Shaping a minibinder for a Staphylococcus phage protein

The target is a phage protein from Staphylococcus: MKNETLVIQIQDRRYFEETDELGRNYIGYSPDLSDEQIYEAARGFWSLNPSRVFQIDRIFVVYNDRIVLEANLTGLQRIHNGRYYFTGDIINNSEYVGKNIRLNKSQNRVNYIDTLELEDRIY

The starting binder is a helical minibinder of 74 residues: DAEIDRAFRDLARELLAAQDAGAEVTVAQLRRLFRLLRRLARTGKLTPERRREGEQVFGWYAMGSEEQRRLLAQ

Modelled complex:
């Protein structure tokens, strides 16, 4: 079984007039967020594939090529076909949080990357 | 066997209902359903109805045929 890391790229914090399904009127990252706040900002919604969750052994939340959170994936909540919020456990004392990660210049904010290959991209 | 088919049917229907309600579906539940699906497929006992239920839970209509084939062969 091939192990993959779910890499989620989040952008600068933005606010909206209406709340989403999680009660949030925001998306994105800002300085001084707690791990729980980063997690809630990163949960979705994303174009996720339930058939690939079998292979995911961790989640990296990335802001400006820096890993800002590591989590496990524990579940999914479907909003509509192909769009999900994830649930997961935050990894405390992550050896990866704070490190840089080299990612492809793609418009996709959600990527499934082979965990072993990804190690070469973390510095 | 018939026990595996029933287990698949019951779990798939539970997960479809959870998905329709916006409720959480766990990774453990998805993995269990996938193992049941693979077992039915490998033994030649995967009915069209069970296949359709699996396609709906896993969103296979958004996934290419080759990717689906690879997952079932694992």
């Amino acid at each position: 079984m091939k192990n993959e890391t779910l890499v989620i790229q989040i952008q600068d914090r933005r606010y909206f007039e209406e709340t989403d399904e999680l009660g949030r009127n925001y998306i994105g990252y800002s300085p001084d967020l707690s791990d729980e706040q980063i997690y809630e900002a990163a949960r979705g919604f994303w174009s996720l594939n339930p058939s690939r969750v079998f292979q995911i052994d961790r989640i990296f939340v990335v802001y400006n090529d820096r890993i800002v959170l590591e989590a496990n994936l524990t579940g999914l909540q479907r909003i509509h076909n192909g769009r999900y919020y994830f649930t997961g456990d935050i990894i405390n004392n992550s050896e990866y949080v704070g490190k840089n990660i080299r990612l492809n210049k793609s418009q996709n904010r959600v990527n499934y990357i082979d965990t072993l290959e990804l190690e070469d991209r973390i510095y | 066997d018939a026990e595996i088919d029933r287990a698949f049917r019951d779990l798939a229907r539970e997960l479809l209902a959870a998905q329709d309600a916006g409720a959480e579906v766990t990774v453990a539940q998805l993995r269990r359903l996938f193992r049941l699906l693979r077992r039915l497929a490998r033994t030649g006992k995967l009915t069209p109805e069970r296949r359709r239920e699996g396609e709906q839970v896993f969103g296979w209509y958004a996934m290419g045929s080759e990717e689906q084939r690879r997952l079932l062969a694992q």

The site spans a target helix bearing S51 and F54 and a strand region including L73 to R78 and T87. Binder V25 and V27 make backbone hydrogen bonds to target L76 and T74, while binder R31, F34 and F58 gather around target F54.

All structures and effects on binding described here come from computation, not experiment. Each variant is compared with the baseline, the best design so far.

The D20S/E24S variant is predicted to perform far worse than the starting design. Binder D20 originally forms a salt bridge with target R78, and binder E24 rests against target G75 and T87, hydrogen bonding to the latter. Serines may be too short to replace these contacts, though the variant has no reliable pose to inspect.

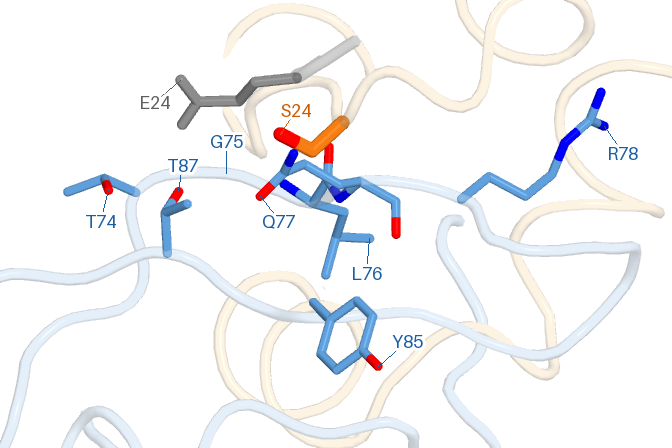
E24S, overlaid on the earlier pose near target G75, Q77 and T87, with the old side chain gray, the new one orange and target residues blue. These views use one predicted model apiece and draw its polar contacts as dashes; the discussion ignores those that don't recur across predictions.

The expectation for Q19K/R31N is much weaker binding. In the baseline, binder Q19 lies against target R78, and binder R31 touches target F54 and hydrogen bonds to its backbone. Lysine could repel R78 and asparagine could fall short of F54, but the model cannot place this variant with confidence.

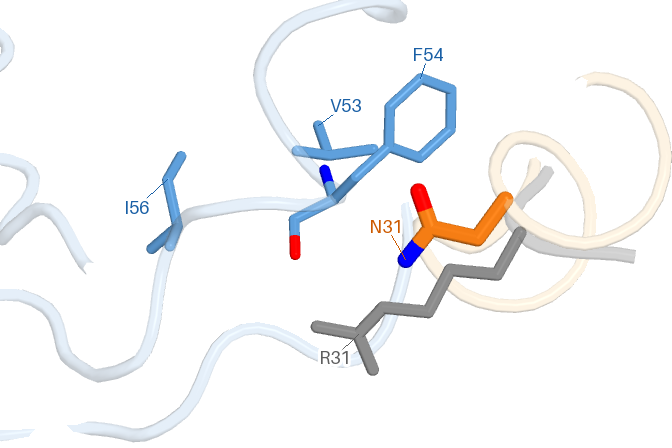
R31N, overlaid on the earlier pose beside target V53, F54 and I56.

Owing to F58L, the modelled complex weakens. Binder F58, in helix 3, sits against target S51 and F54, and with leucine no dependable pose emerges. This lone substitution suggests that the broad aromatic ring supplies packing a smaller hydrophobic group cannot.

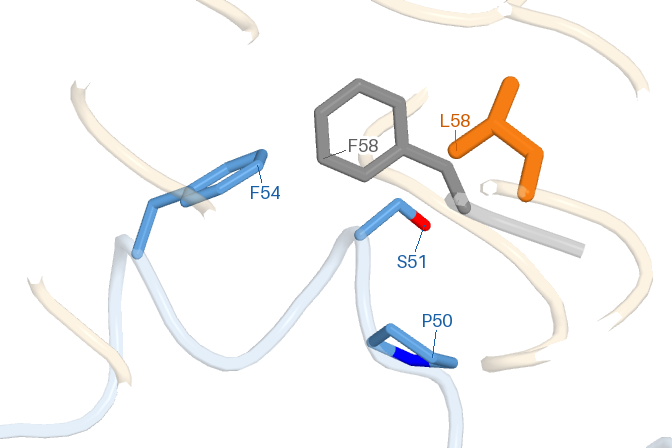
F58L, overlaid on the earlier pose beside target P50, S51 and F54.

Next is V25M/L30V. This binder is predicted to bind far more weakly than the baseline, and its placement is uncertain. Binder V25 normally pairs its backbone with target L76, while binder L30 grazes target P50, V53 and F54. Valine favors an extended backbone, so methionine might loosen the pairing, but either substitution could be responsible.

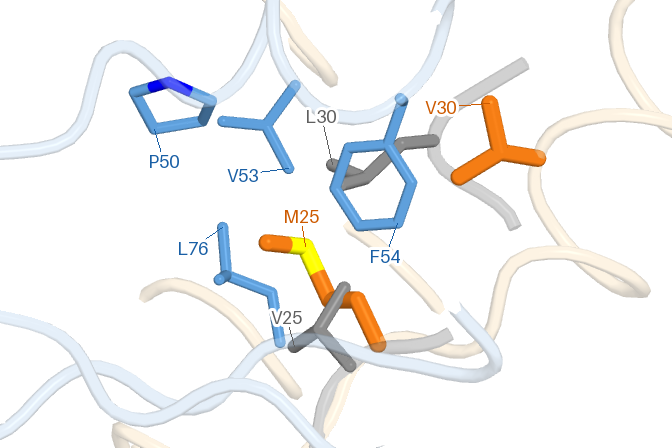
V25M and L30V with target P50, V53, F54 and L76.

E24V/M63E likely makes a tighter binder, by prediction. Binder position 24 gives up its hydrogen bond to target T87, and the valine nestles against target Q77 and T87, plausibly suiting their nonpolar portions. Binder position 63 leaves target S51. The pose shifts, adding a hydrogen bond from the binder G22 backbone to target Q77 and a salt bridge from binder R31 to target D57. Both substitutions enter the baseline, their contributions unresolved.

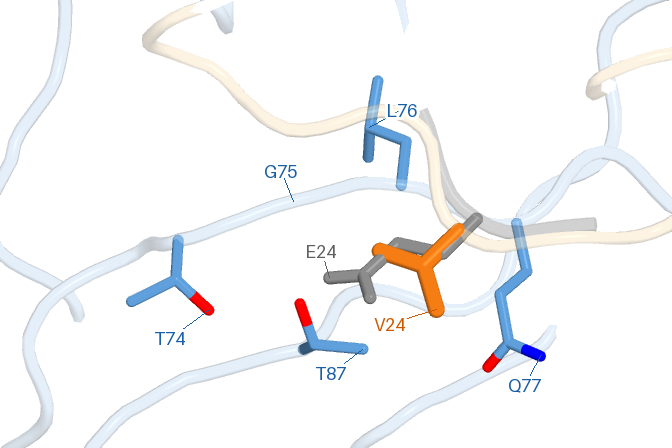
E24V with target G75, Q77 and T87.

Against the target, A23P/L71I is computed to perform far worse than the baseline. Binder position 23 still only brushes target L76 and Q77, and position 71 has no lasting contact either way. Yet the pose moves, separating binder D20 from target R78 and binder R31 from target F54. Proline may constrain the loop, or isoleucine may disturb helix 4.

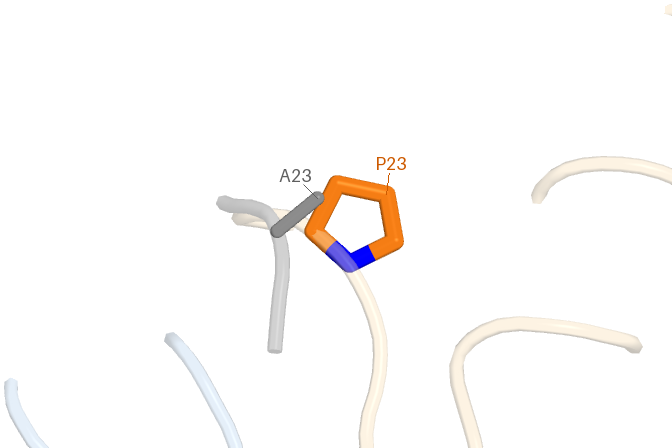
A23P, with no target residue near enough to draw.

E63H/L72Y is expected to weaken binding. Neither binder position has a steady contact beforehand, and afterward H63 merely skims target N49. Packing around target F54 is reduced, and binder R31 loses its salt bridge to target D57, so the cost may be indirect.

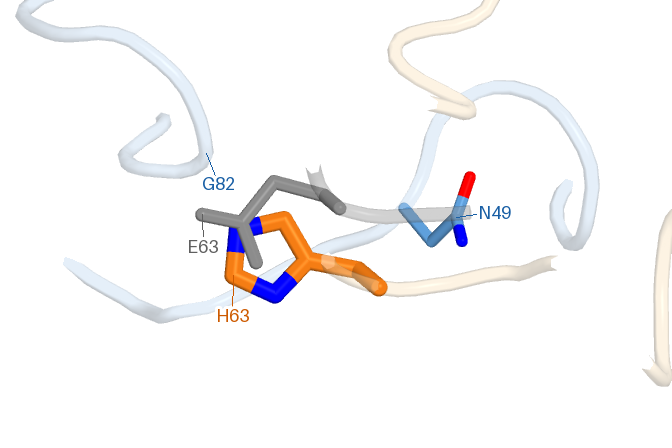
E63H with target N49 and G82.

With V25T/F58L, the predicted complex weakens sharply and has no trustworthy pose. Threonine keeps valine's branching but adds a hydroxyl where the binder pairs with target L76. Leucine again removes the ring beside target S51 and F54. Since F58L is unfavorable alone, threonine's share is unclear.

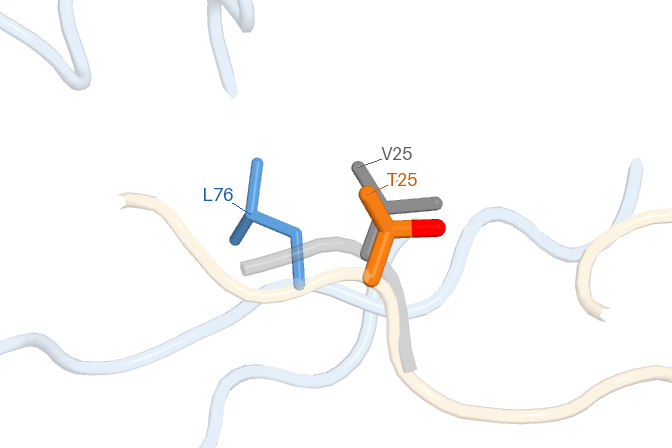
V25T with target L76.

Consider V24A/L71I. This binder is computed to bind far more weakly, with no settled placement. Alanine lacks the branches that binder V24 lays against target Q77 and T87, recalling the earlier serine. However, L71I, at a position without steady target contact, now appears in two poor variants and could also be the cause.

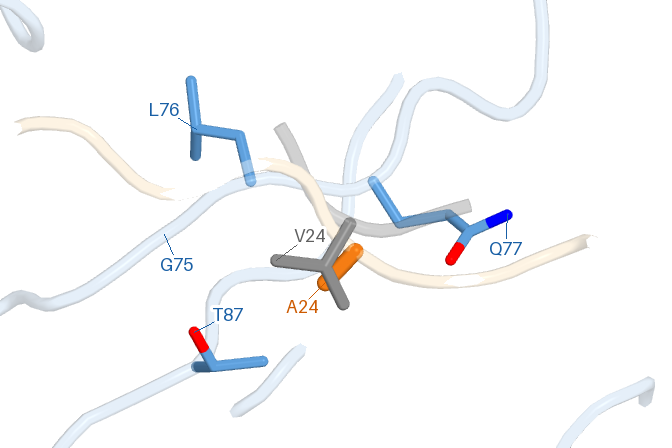
V24A with target G75, L76, Q77 and T87.

Q19F/Y61G gives a tighter binder in the model. Binder Q19 hardly reaches target R78, whereas phenylalanine lies against target L76, R78 and Y84, whose aliphatic and flat surfaces should suit a ring. Binder position 61 has no steady contact before or after. The pose shifts, and the backbones of binder Q56 and V57 hydrogen bond to target R78, while the salt bridges of binder D20 and R31 disappear. Both substitutions are carried forward.

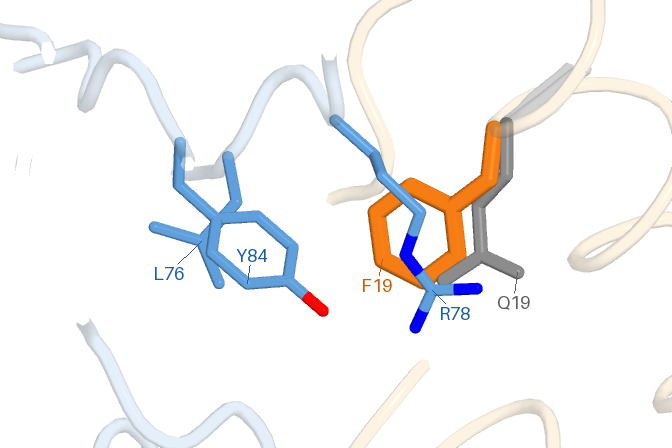
Q19F with target L76, R78 and Y84.

The F19Q/Q68M variant is predicted to perform about on par with the baseline. Binder Q19 keeps only target R78, which trades its hydrogen bonds to the binder backbone for the salt bridge with binder D20. Meanwhile binder position 68, previously unengaged, reaches target S51 and F54. The methionine's packing may offset the missing ring.

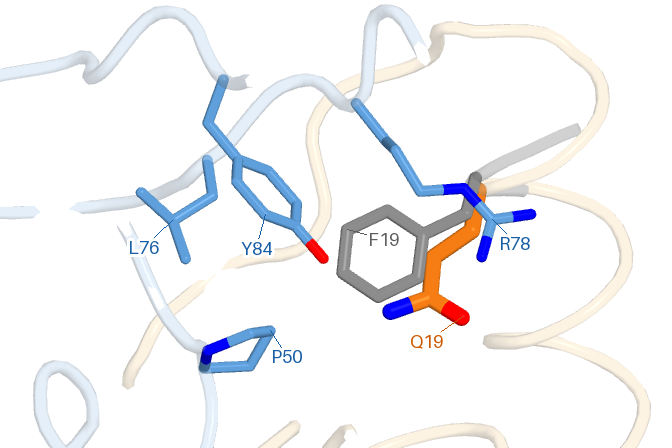
F19Q with target P50, L76, R78 and Y84.

The prediction is that L30V/R31Q weakens binding. In helix 2, binder position 30 moves from target P50 to F54, but Q31 loses arginine's packing and hydrogen bond there, and binder F34 also disengages. Poorer coverage of target F54 is a plausible cause.

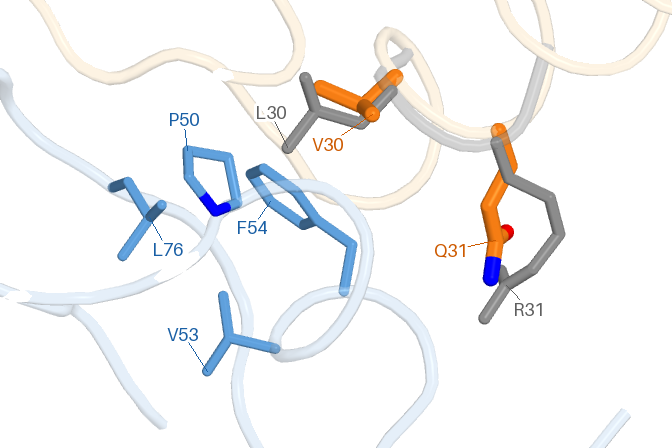
L30V and R31Q with target P50, V53, F54 and L76.

After R31H, the modelled complex stays about as strong as before. Histidine loses the hydrogen bond but still leans on target F54, where binder L30 replaces a contact from binder V27. Packing may therefore matter more than that bond. The baseline retains arginine.

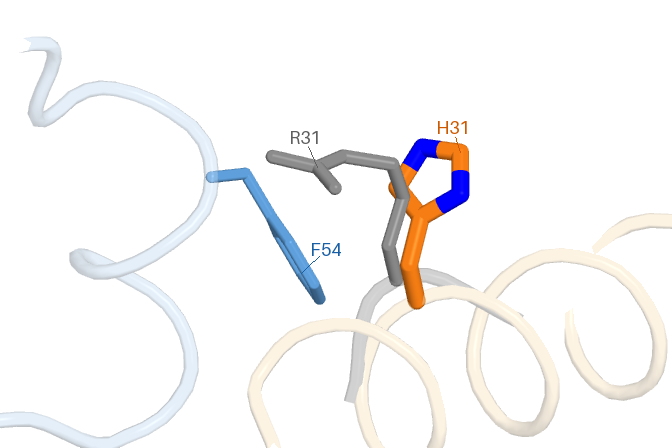
R31H with target F54.

Now take V27L. This binder is predicted to bind more strongly than the baseline. Leucine, in helix 2, preserves the backbone pairing with target T74 and the contacts with target F54, L73 and T74, while extending to G75. Binder L30 meets target F54, and binder R31 gains a hydrogen bond to the target I56 backbone and a salt bridge with target D57. The extra carbon seems to fill the space between the target's helix and strand better. V27L joins the baseline.

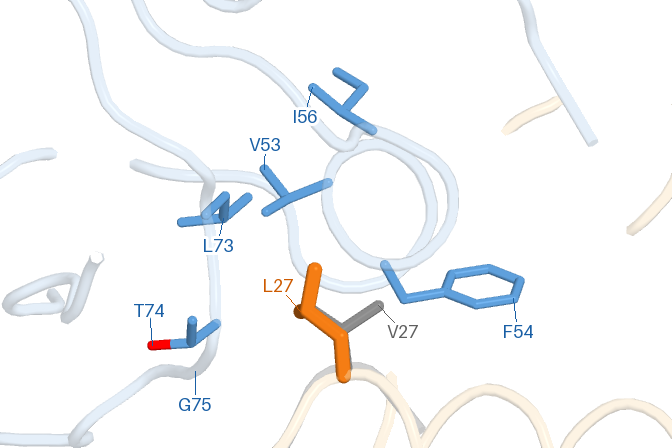
V27L with target F54, L73, T74 and G75.

F19Q/G64A likely makes a looser binder, according to the model. Binder position 19 again loses target L76 and Y84, and target R78 again swaps its hydrogen bonds to the binder backbone for binder D20. Binder position 64 goes from no steady contact to a glancing one with target S51, apparently too little to compensate as M68 may have.

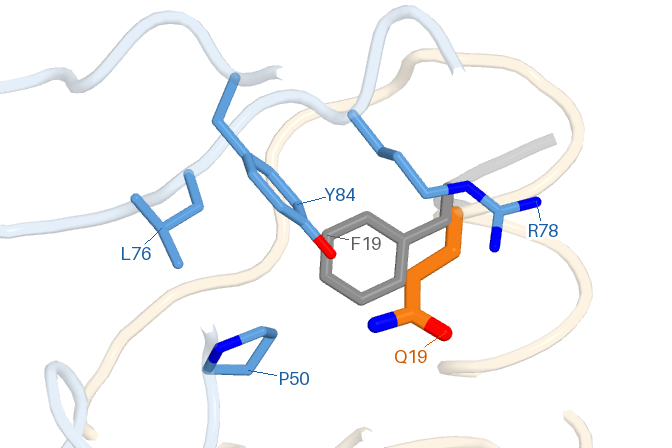
F19Q with target P50, L76, R78 and Y84.

Against the target, L27I/F58Q is computed to perform worse than the baseline. Binder I27 keeps its strand contacts, and binder Q58 still touches target S51 but no longer pairs backbones with it. Both positions, along with binder L30, lose target F54, which probably explains the decline without singling out either substitution.

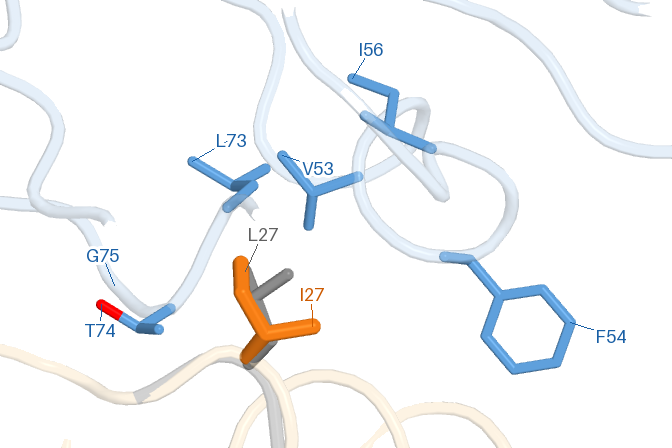
L27I with target F54, L73, T74 and G75.

The best design carries Q19F/E24V/V27L/Y61G/M63E, has a confidently modelled interface, and is predicted to bind far better than the start: DAEIDRAFRDLARELLAAFDAGAVVTLAQLRRLFRLLRRLARTGKLTPERRREGEQVFGWGAEGSEEQRRLLAQ

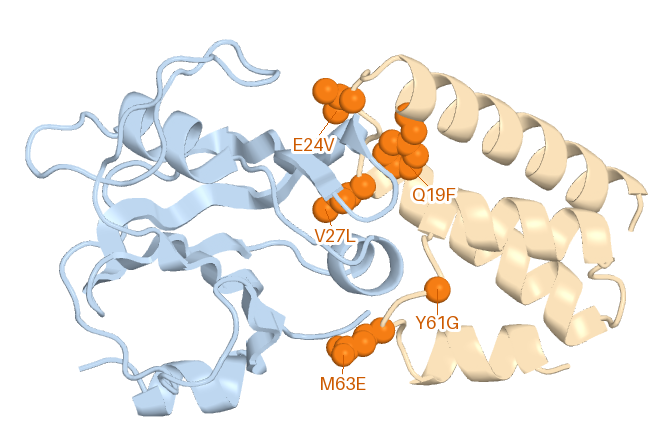
The final complex, with the target pale blue, the binder pale orange and side chains that differ from the start as orange spheres.

The predictions favor a binder that surrounds target F54 while pairing its backbone with target T74 and L76. On the binder, that means leucine at 27, phenylalanine at 58, L30 and F34 alongside, and a residue at 31 able to lie against target F54, as arginine and histidine do. Along the target strand, the favored binder has phenylalanine at 19 against target L76, R78 and Y84, valine at 24 against target Q77 and T87, and valine retained at 25.

The predictions disfavor removing the ring at binder position 58. More tentatively, because the substitutions come in pairs, they also disfavor small side chains at 24, proline at 23, valine at 30, amides at 31 and isoleucine at 71. Individual salt bridges appear negotiable when packing and backbone hydrogen bonds take their place.